# A minibinder against a 2OG-Fe(II) oxygenase

The binder covers an exposed strand of the 2OG-Fe(II) oxygenase from *Iningainema tapete*, along with a hydrophobic helix patch and nearby aromatic and charged loops.

Target: MNTCFRIDNFLSFKENQAILDWVLNNENRFSQSCVTTKVEGYRRSRIAHIFPVGSYVLPKLIDLLPMITETLELTFELGVIESQITSSNDQDYFKSHLDASIDCPKRVLSYVYYFHKQPKAFTGGQLALHHNITTLIEPLNNSLICFPSTCLHEVLTVQCPSKIFSDGRFTLNGWINCK

Starting binder, 94 residues: MSKQEFSFYTSDGYFIYIEITAPDADSVKVKVELFDAPDDPDAPEPLDVDTFELGSSGNFSFWIVADEGVYYVKATVELDGKKYPSELERIELD

Predicted starting complex, target first:
Amino acid sequence: MNTCFRIDNFLSFKENQAILDWVLNNENRFSQSCVTTKVEGYRRSRIAHIFPVGSYVLPKLIDLLPMITETLELTFELGVIESQITSSNDQDYFKSHLDASIDCPKRVLSYVYYFHKQPKAFTGGQLALHHNITTLIEPLNNSLICFPSTCLHEVLTVQCPSKIFSDGRFTLNGWINCK
Amino acid sequence: MSKQEFSFYTSDGYFIYIEITAPDADSVKVKVELFDAPDDPDAPEPLDVDTFELGSSGNFSFWIVADEGVYYVKATVELDGKKYPSELERIELD
């Protein structure tokens, strides 16, 4: 019973650094995130569009889909792939939710690529997957995590005392939709 | 933001990236239509249609895989039942 698919050292060192460098030079592209429920305080983060840096991640994700779907026991016809870059800084979080819901019914696979400066300048920010028991996943630089969009999960609070953007937790993340 | 914005990009010869920025809404639906010859009166239908729903508006980034070629892409965002189409955007994947 596999709760998630995980691969460490997902990109080359140069690709990992290129994504981080781009993000750190493009803070002005980030805006505050929202959630479907409109509940105040349910989520705190900033998001940006993935162009141009998504090209480092998405082709490799597509190449891995047969292995990912076999591991997670998923079957679907590939539709639209949603993507974003997420910035989480001091006291940011995302409370427990499902990615596939009545509002987003075609989402089948959730994916998260983690990146941040080295040495890591924040703590917290674990992904908690709630499937029978809770699995905590540390945000390791240059790792990819995939899980079924029907898995209840949350992002635990980030501690980043400096509050400096470059010291934060970044992900290139999104959702694959079925046709 | 008072107006929907659409941006279309390509990368690596087989990805069409679509970015949509839209005001907040309680219901968001997206339709993407991919055409080879939208002006051909004998065969104007799209090669591919994708639809998906989102629970909130704001910034959306998504992409579609397609073979090399010339395509015309139209995205329509529906906010609380009201439709806002993009123009047809010519995209060449090479």
């Amino acid at each position: 019973m596999n709760t998630c698919f995980r691969i460490d050292n997902f990109l080359s060192f140069k690709e990992n650094q290129a994504i981080l460098d781009w993000v750190l030079n493009n803070e002005n592209r980030f805006s505050q995130s929202c959630v479907t429920t409109k509940v105040e305080g349910y989520r705190r983060s900033r998001i940006a569009h993935i162009f141009p840096v998504g090209s480092y991640v998405l082709p490799k994700l597509i190449d891995l889909l047969p292995m990912i779907t076999e591991t997670l026991e998923l079957t679907f016809e590939l539709g639209v792939i949603e993507s974003q870059i997420t910035s989480s800084n001091d006291q940011d979080y995302f409370k427990s939710h499902l990615d596939a819901s009545i509002d987003c019914p075609k989402r089948v696979l959730s994916y998260v690529y983690y990146f941040h400066k080295q040495p890591k300048a924040f703590t917290g920010g674990q992904l908690a997957l709630h499937h029978n028991i809770t699995t905590l996943i540390e945000p390791l630089n240059n790792s990819l995590i995939c899980f079924p969009s029907t898995c209840l999960h949350e992002v635990l609070t980030v501690q980043c005392p400096s509050k400096i953007f470059s010291d934060g937790r970044f992900t290139l993340n999104g959702w694959i939709n079925c046709k | 933001m008072s107006k929907q914005e659409f941006s279309f990009y390509t990368s690596d010869g087989y990805f069409i990236y679509i970015e949509i920025t839209a005001p907040d809404a309680d219901s968001v639906k997206v339709k993407v239509e991919l055409f080879d010859a939208p002006d051909d009166p004998d065969a104007p239908e799209p090669l591919d249609v994708d639809t998906f729903e989102l629970g909130s508006s704001g910034n959306f980034s998504f992409w579609i895989v397609a073979d090399e070629g010339v395509y015309y892409v139209k995205a329509t965002v529906e906010l609380d039942g009201k439709k806002y189409p993009s123009e047809l955007e010519r995209i060449e994947l090479d």

Structures and outcomes are all computed, not measured, with each effect coming from a comparison of predicted interfaces.

Initially, binder strand 5 pairs with target Ile81 and Ser83, while strands 1 and 2 cover target His49, Ile50, Phe51 and Leu58. Mutations are always in the binder, and each round is compared with the parent sequence, the best design so far.

## Round 1: T10V, I20Q

T10V in strand 1 with I20Q in strand 2 is computed to be unfavorable. Binder Thr10 only grazes target Phe51, and neither Ile20 nor the new residues contact the target steadily. Binder Tyr17 loses its packing against Phe51, suggesting an indirect cost.

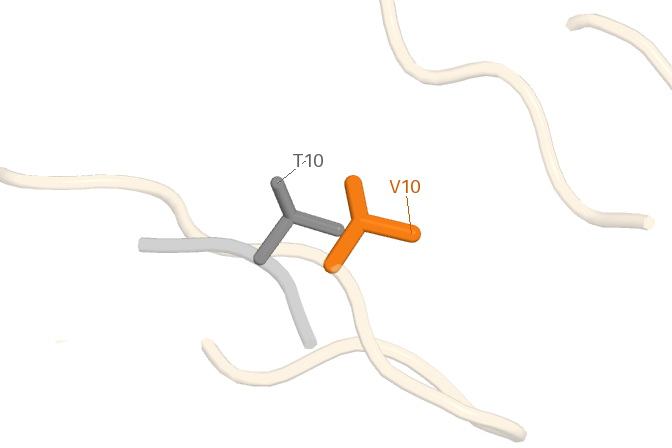
T10V, with the old side chain gray and the new orange; target residues, otherwise blue, are too distant to appear. In every panel, a dashed line is a polar contact in that particular model; a bond that most other predictions lack is treated as absent in the text.

## Round 2: D50P, T51P

With D50P and T51P in strand 4, predicted binding is weaker. Binder Asp50's salt bridge to target Lys179 and Thr51's hydrogen bonds to target Lys106 disappear, and the binder shifts, placing Pro50 against target Cys104. Proline lacks a backbone NH and probably distorts the strand.

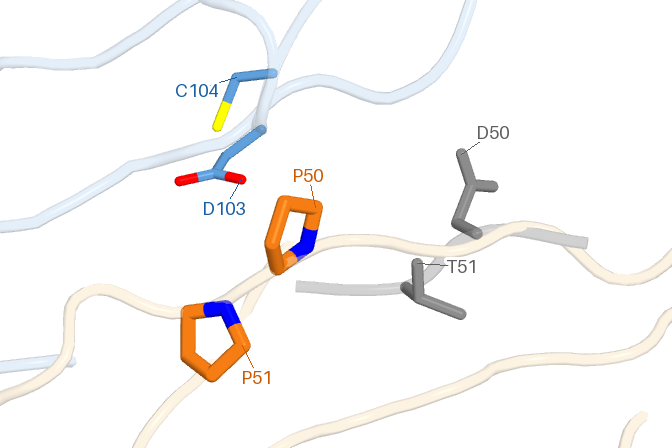
D50P and T51P near target Asp103 and Cys104, with the old binder overlaid on the new pose.

## Round 3: Y9F, L54T

Y9F in strand 1 and L54T in a loop are together expected to help, and both enter the parent sequence. Either ring at position 9 rests on target Phe51. Where binder Leu54 only brushes a largely charged patch, Thr54 hydrogen-bonds to target Glu82 and Arg107. A hydroxyl plausibly suits these neighbors better, though neither mutation is tested alone.

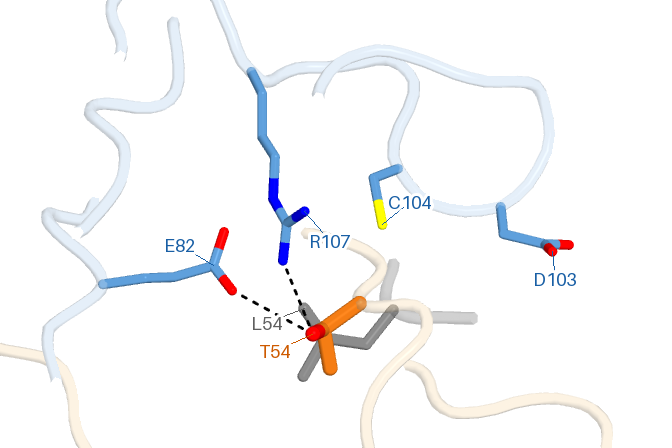
L54T beside target Glu82, Asp103, Cys104 and Arg107.

## Round 4: E53T, N59I, W63V

E53T in strand 4, with N59I and W63V in strand 5, leaves predicted binding about level, so the parent sequence stays. Binder Thr53 gives up target Pro105, while binder Ile59 gains packing against target Ile47 and His49. Binder Val63 keeps tryptophan's contact with target Leu58 and backbone bond to Ile81, but not its Ile81 packing. Gains and losses may cancel.

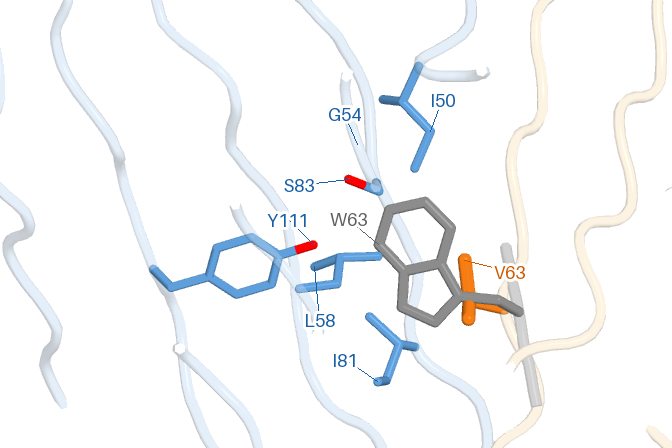
W63V among target Ile50, Gly54, Leu58, Ile81, Ser83 and Tyr111.

## Round 5: V32I, V65L

The modelled interface deteriorates with V32I in strand 3 and V65L in strand 5. Position 32 has no lasting target contact either way. Binder Leu65 packs against target Ile62 and Leu78, which valine scarcely reaches, so the contacts do not explain the decline.

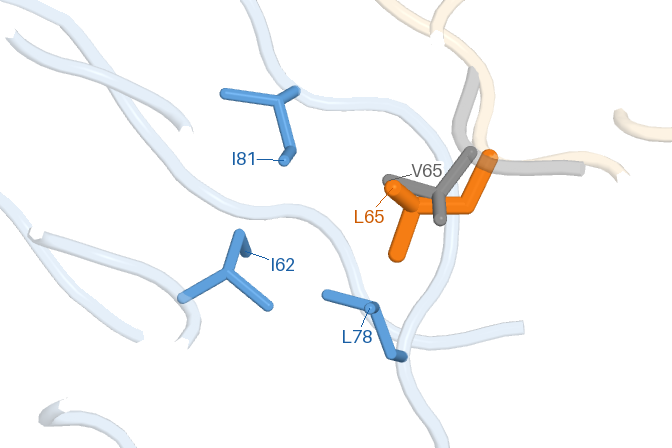
V65L near target Ile62, Leu78 and Ile81.

## Round 6: N59I, S61T

N59I and S61T, both in strand 5, are together expected to hurt. Both new residues lean on target His49, while binder Glu19 loses that contact. Binder Thr61 still hydrogen-bonds to target Ser83, but without serine's backbone-to-backbone pairing. Its extra methyl may crowd this junction.

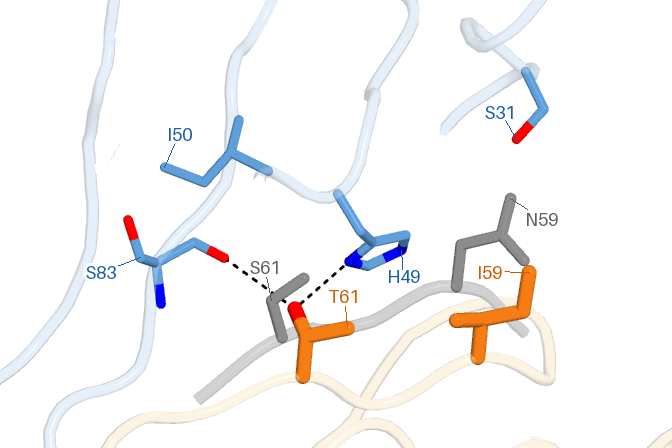
S61T and N59I with target Ser31, His49, Ile50 and Ser83.

## Round 7: S61T, F62L

Combining S61T and F62L in strand 5 makes predicted binding much weaker. Binder Thr61 bonds to the backbone of target His49 and loses the Ser83 pairing. Binder Leu62 covers target Val80, where phenylalanine also reaches Glu82. Both losses could loosen the paired strands.

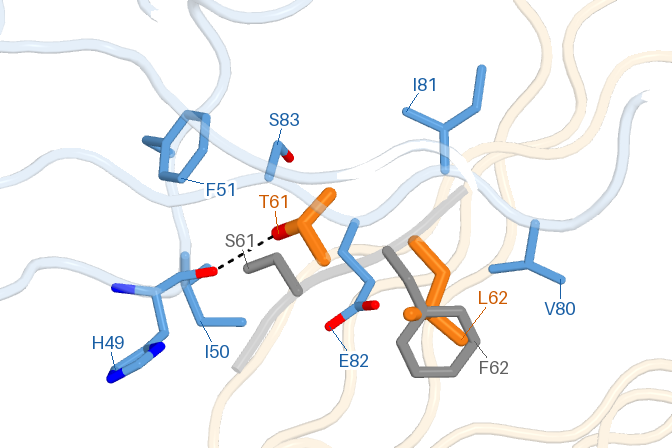
S61T and F62L with target His49 to Phe51 and Val80 to Ser83.

## Round 8: T51E, S57D, L88Y

T51E in strand 4, with loop mutations S57D and L88Y, is computed to be strongly unfavorable. Binder Glu51 loses threonine's hydrogen bonds to target Lys106, binder Asp57 newly meets target Ser31, and position 88 stays off the interface. The binder moves, and its Phe9 and Tyr17 leave target Phe51, probably adding to the cost.

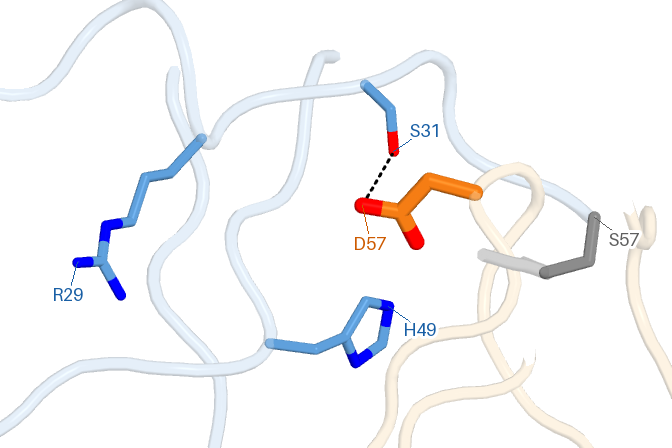
S57D near target Arg29, Ser31 and His49, with the old binder overlaid on the new pose.

## Round 9: G55L, F62L

G55L in a loop with F62L in strand 5 is computed to be roughly neutral and is not kept. Binder Leu55 packs and backbone-bonds with target Asp103, which glycine only skims, but binder Tyr17 and Asp50 lose packing. Binder Leu62 here retains both target Val80 and Glu82, pointing toward S61T as the larger problem in round 7.

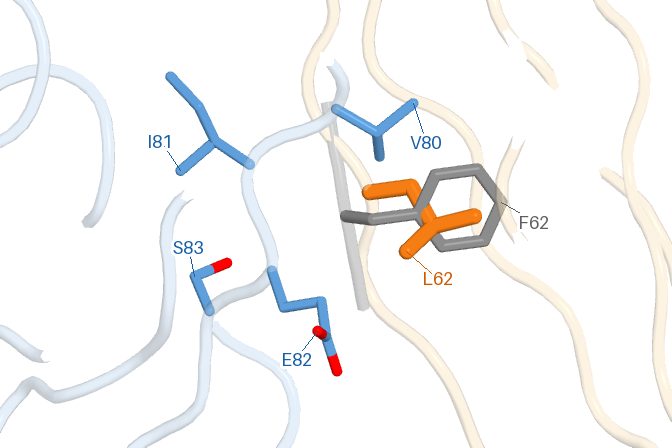
F62L alongside target Val80, Ile81, Glu82 and Ser83.

## Round 10: E53T, S61T

With E53T in strand 4 and S61T in strand 5, the design is expected to be a much weaker binder. Position 53 loses target Pro105, and position 61 switches its backbone pairing from target Ser83 to His49. Binder Phe9 and Tyr17 also release target Phe51, suggesting that the disturbance spreads across the sheet.

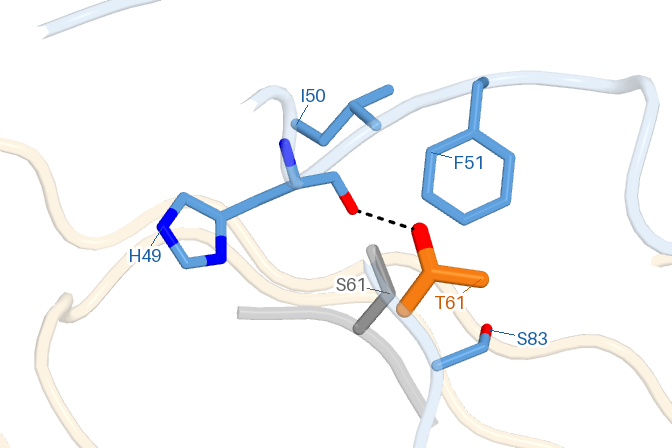
S61T beside target His49, Ile50, Phe51 and Ser83.

## Round 11: A25P, D26E, S61T

Loop mutations A25P and D26E, joined by S61T, are expected to hurt substantially. Binder Pro25 loses alanine's backbone bond to target Lys38, and position 26 loses its faint contact there. Binder Thr61 keeps the pairing with target Ser83, so that bond cannot explain every S61T result. The binder nevertheless repositions, losing its Phe9 packing against target Phe51 and its Asp50 salt bridge.

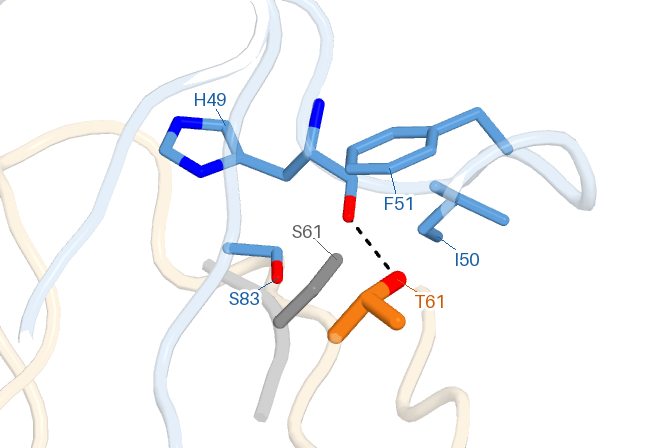
S61T with target His49, Ile50, Phe51 and Ser83.

## Round 12: F9T, F15Y

Predicted binding is weaker with F9T in strand 1 and F15Y in strand 2. Binder Thr9 hardly reaches target Phe51, where the ring sat. Binder Tyr15 keeps target Pro59 but loses Leu58 and Ile62, perhaps because its hydroxyl suits this hydrophobic patch poorly.

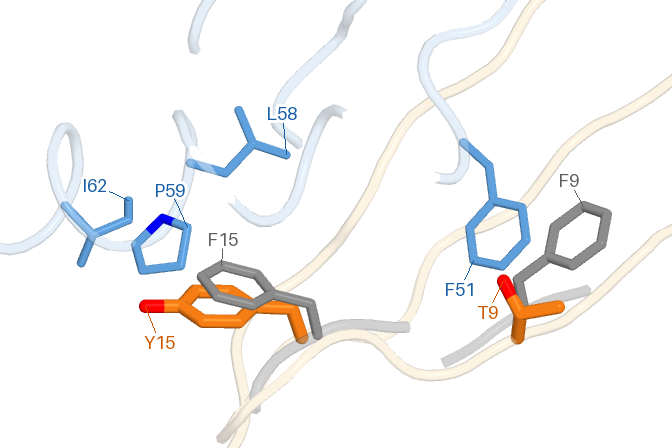
F15Y and F9T near target Phe51, Leu58, Pro59 and Ile62.

## Round 13: E19Q, F52E, F62A

With E19Q, F52E and F62A, in strands 2, 4 and 5, the modelled interface deteriorates sharply. Both binder phenylalanines cover target Val80 and Glu82, whereas Glu52 makes no stable contact and Ala62 very little. The pose changes, and position 19 moves from target His49 to Ile50. Lost hydrophobic cover is a likely cause.

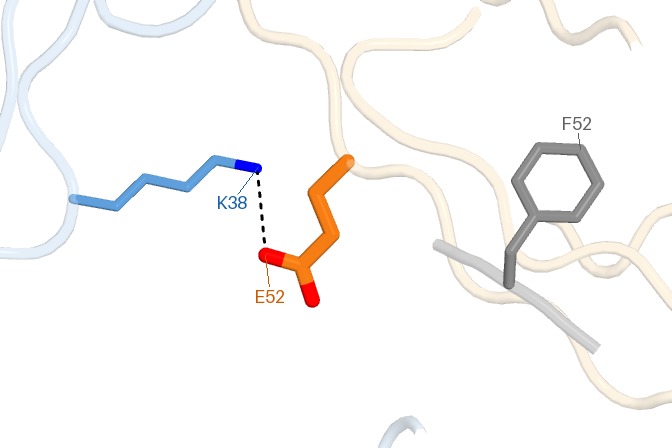
F52E near target Lys38, with the old binder overlaid on the new pose.

## Round 14: E19Q, A25S

E19Q in strand 2 with A25S in a loop is computed to be unfavorable. Binder Gln19 loses glutamate's packing against target His49, and binder Ser25 loses the backbone bond to target Lys38. Either loss could contribute.

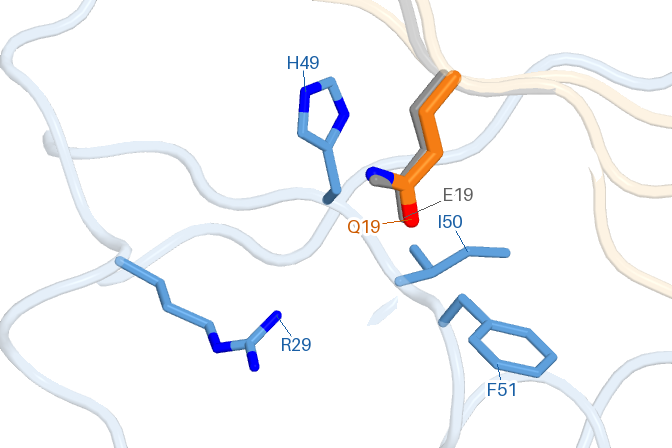
E19Q near target Arg29, His49, Ile50 and Phe51.

## Round 15: D26E, F60L, W63V

With D26E in a loop and F60L and W63V in strand 5, the modelled interface improves, and all three are kept. Position 26 trades a faint contact with target Lys38 for one with Thr36. Binder Leu60 forms a backbone hydrogen bond to target His49, which phenylalanine only grazes. Binder Val63 again keeps target Leu58 and the Ile81 backbone bond.

Binder Asp12 and Tyr17 gain hydrogen bonds to target Ser55, and binder Thr10 replaces Phe9 against target Phe51. Smaller side chains may let the sheet settle differently, but W63V also appears in neutral round 4, so credit belongs to the combination.

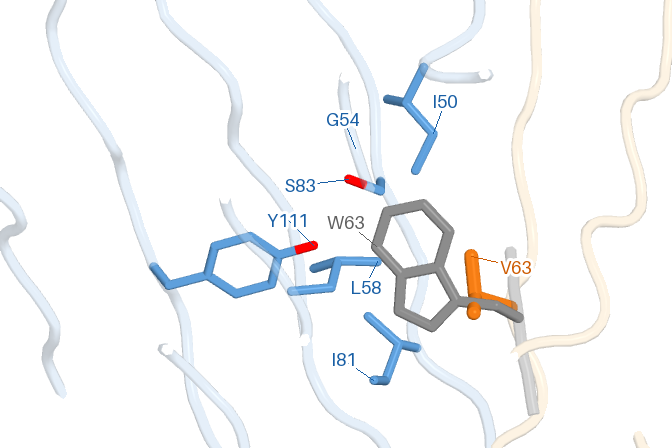
W63V among target Ile50, Gly54, Leu58, Ile81, Ser83 and Tyr111.

## The resulting design

Round 15 gives the best design, carrying Y9F, D26E, L54T, F60L and W63V. Its interface is confidently modelled, and predicted binding is much stronger than at the start.

Final binder: MSKQEFSFFTSDGYFIYIEITAPDAESVKVKVELFDAPDDPDAPEPLDVDTFETGSSGNLSFVIVADEGVYYVKATVELDGKKYPSELERIELD

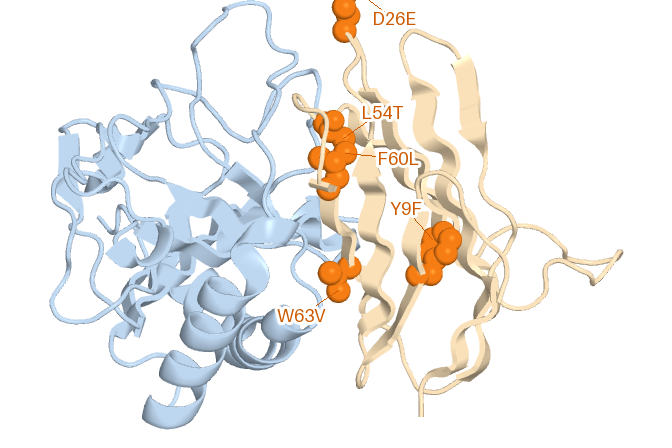
The final complex, with the target pale blue, the binder pale orange and side chains changed from the start as orange spheres.

## What this target wants

The predictions favor a binder strand whose positions 61 and 63 pair with target Ser83 and Ile81. Serine is preferred at 61, while valine suffices at 63 alongside Leu60 and Glu26. Large hydrophobic residues at 52 and 62 cover target Val80 and Glu82. Binder Phe15 suits the target's Leu58, Pro59 and Ile62 patch, while binder Tyr17 and Glu19 hold the target's His49 to Phe51 loop. A small polar residue at 54 appears useful, although its hydrogen bonds do not persist in the final model.

The predictions argue against threonine at 61, prolines in strand 4, and small or charged replacements for the rings over target Val80, each judged only in combination with other mutations. Added hydrophobic contact at the edge, as with binder Leu65, does not ensure stronger predicted binding.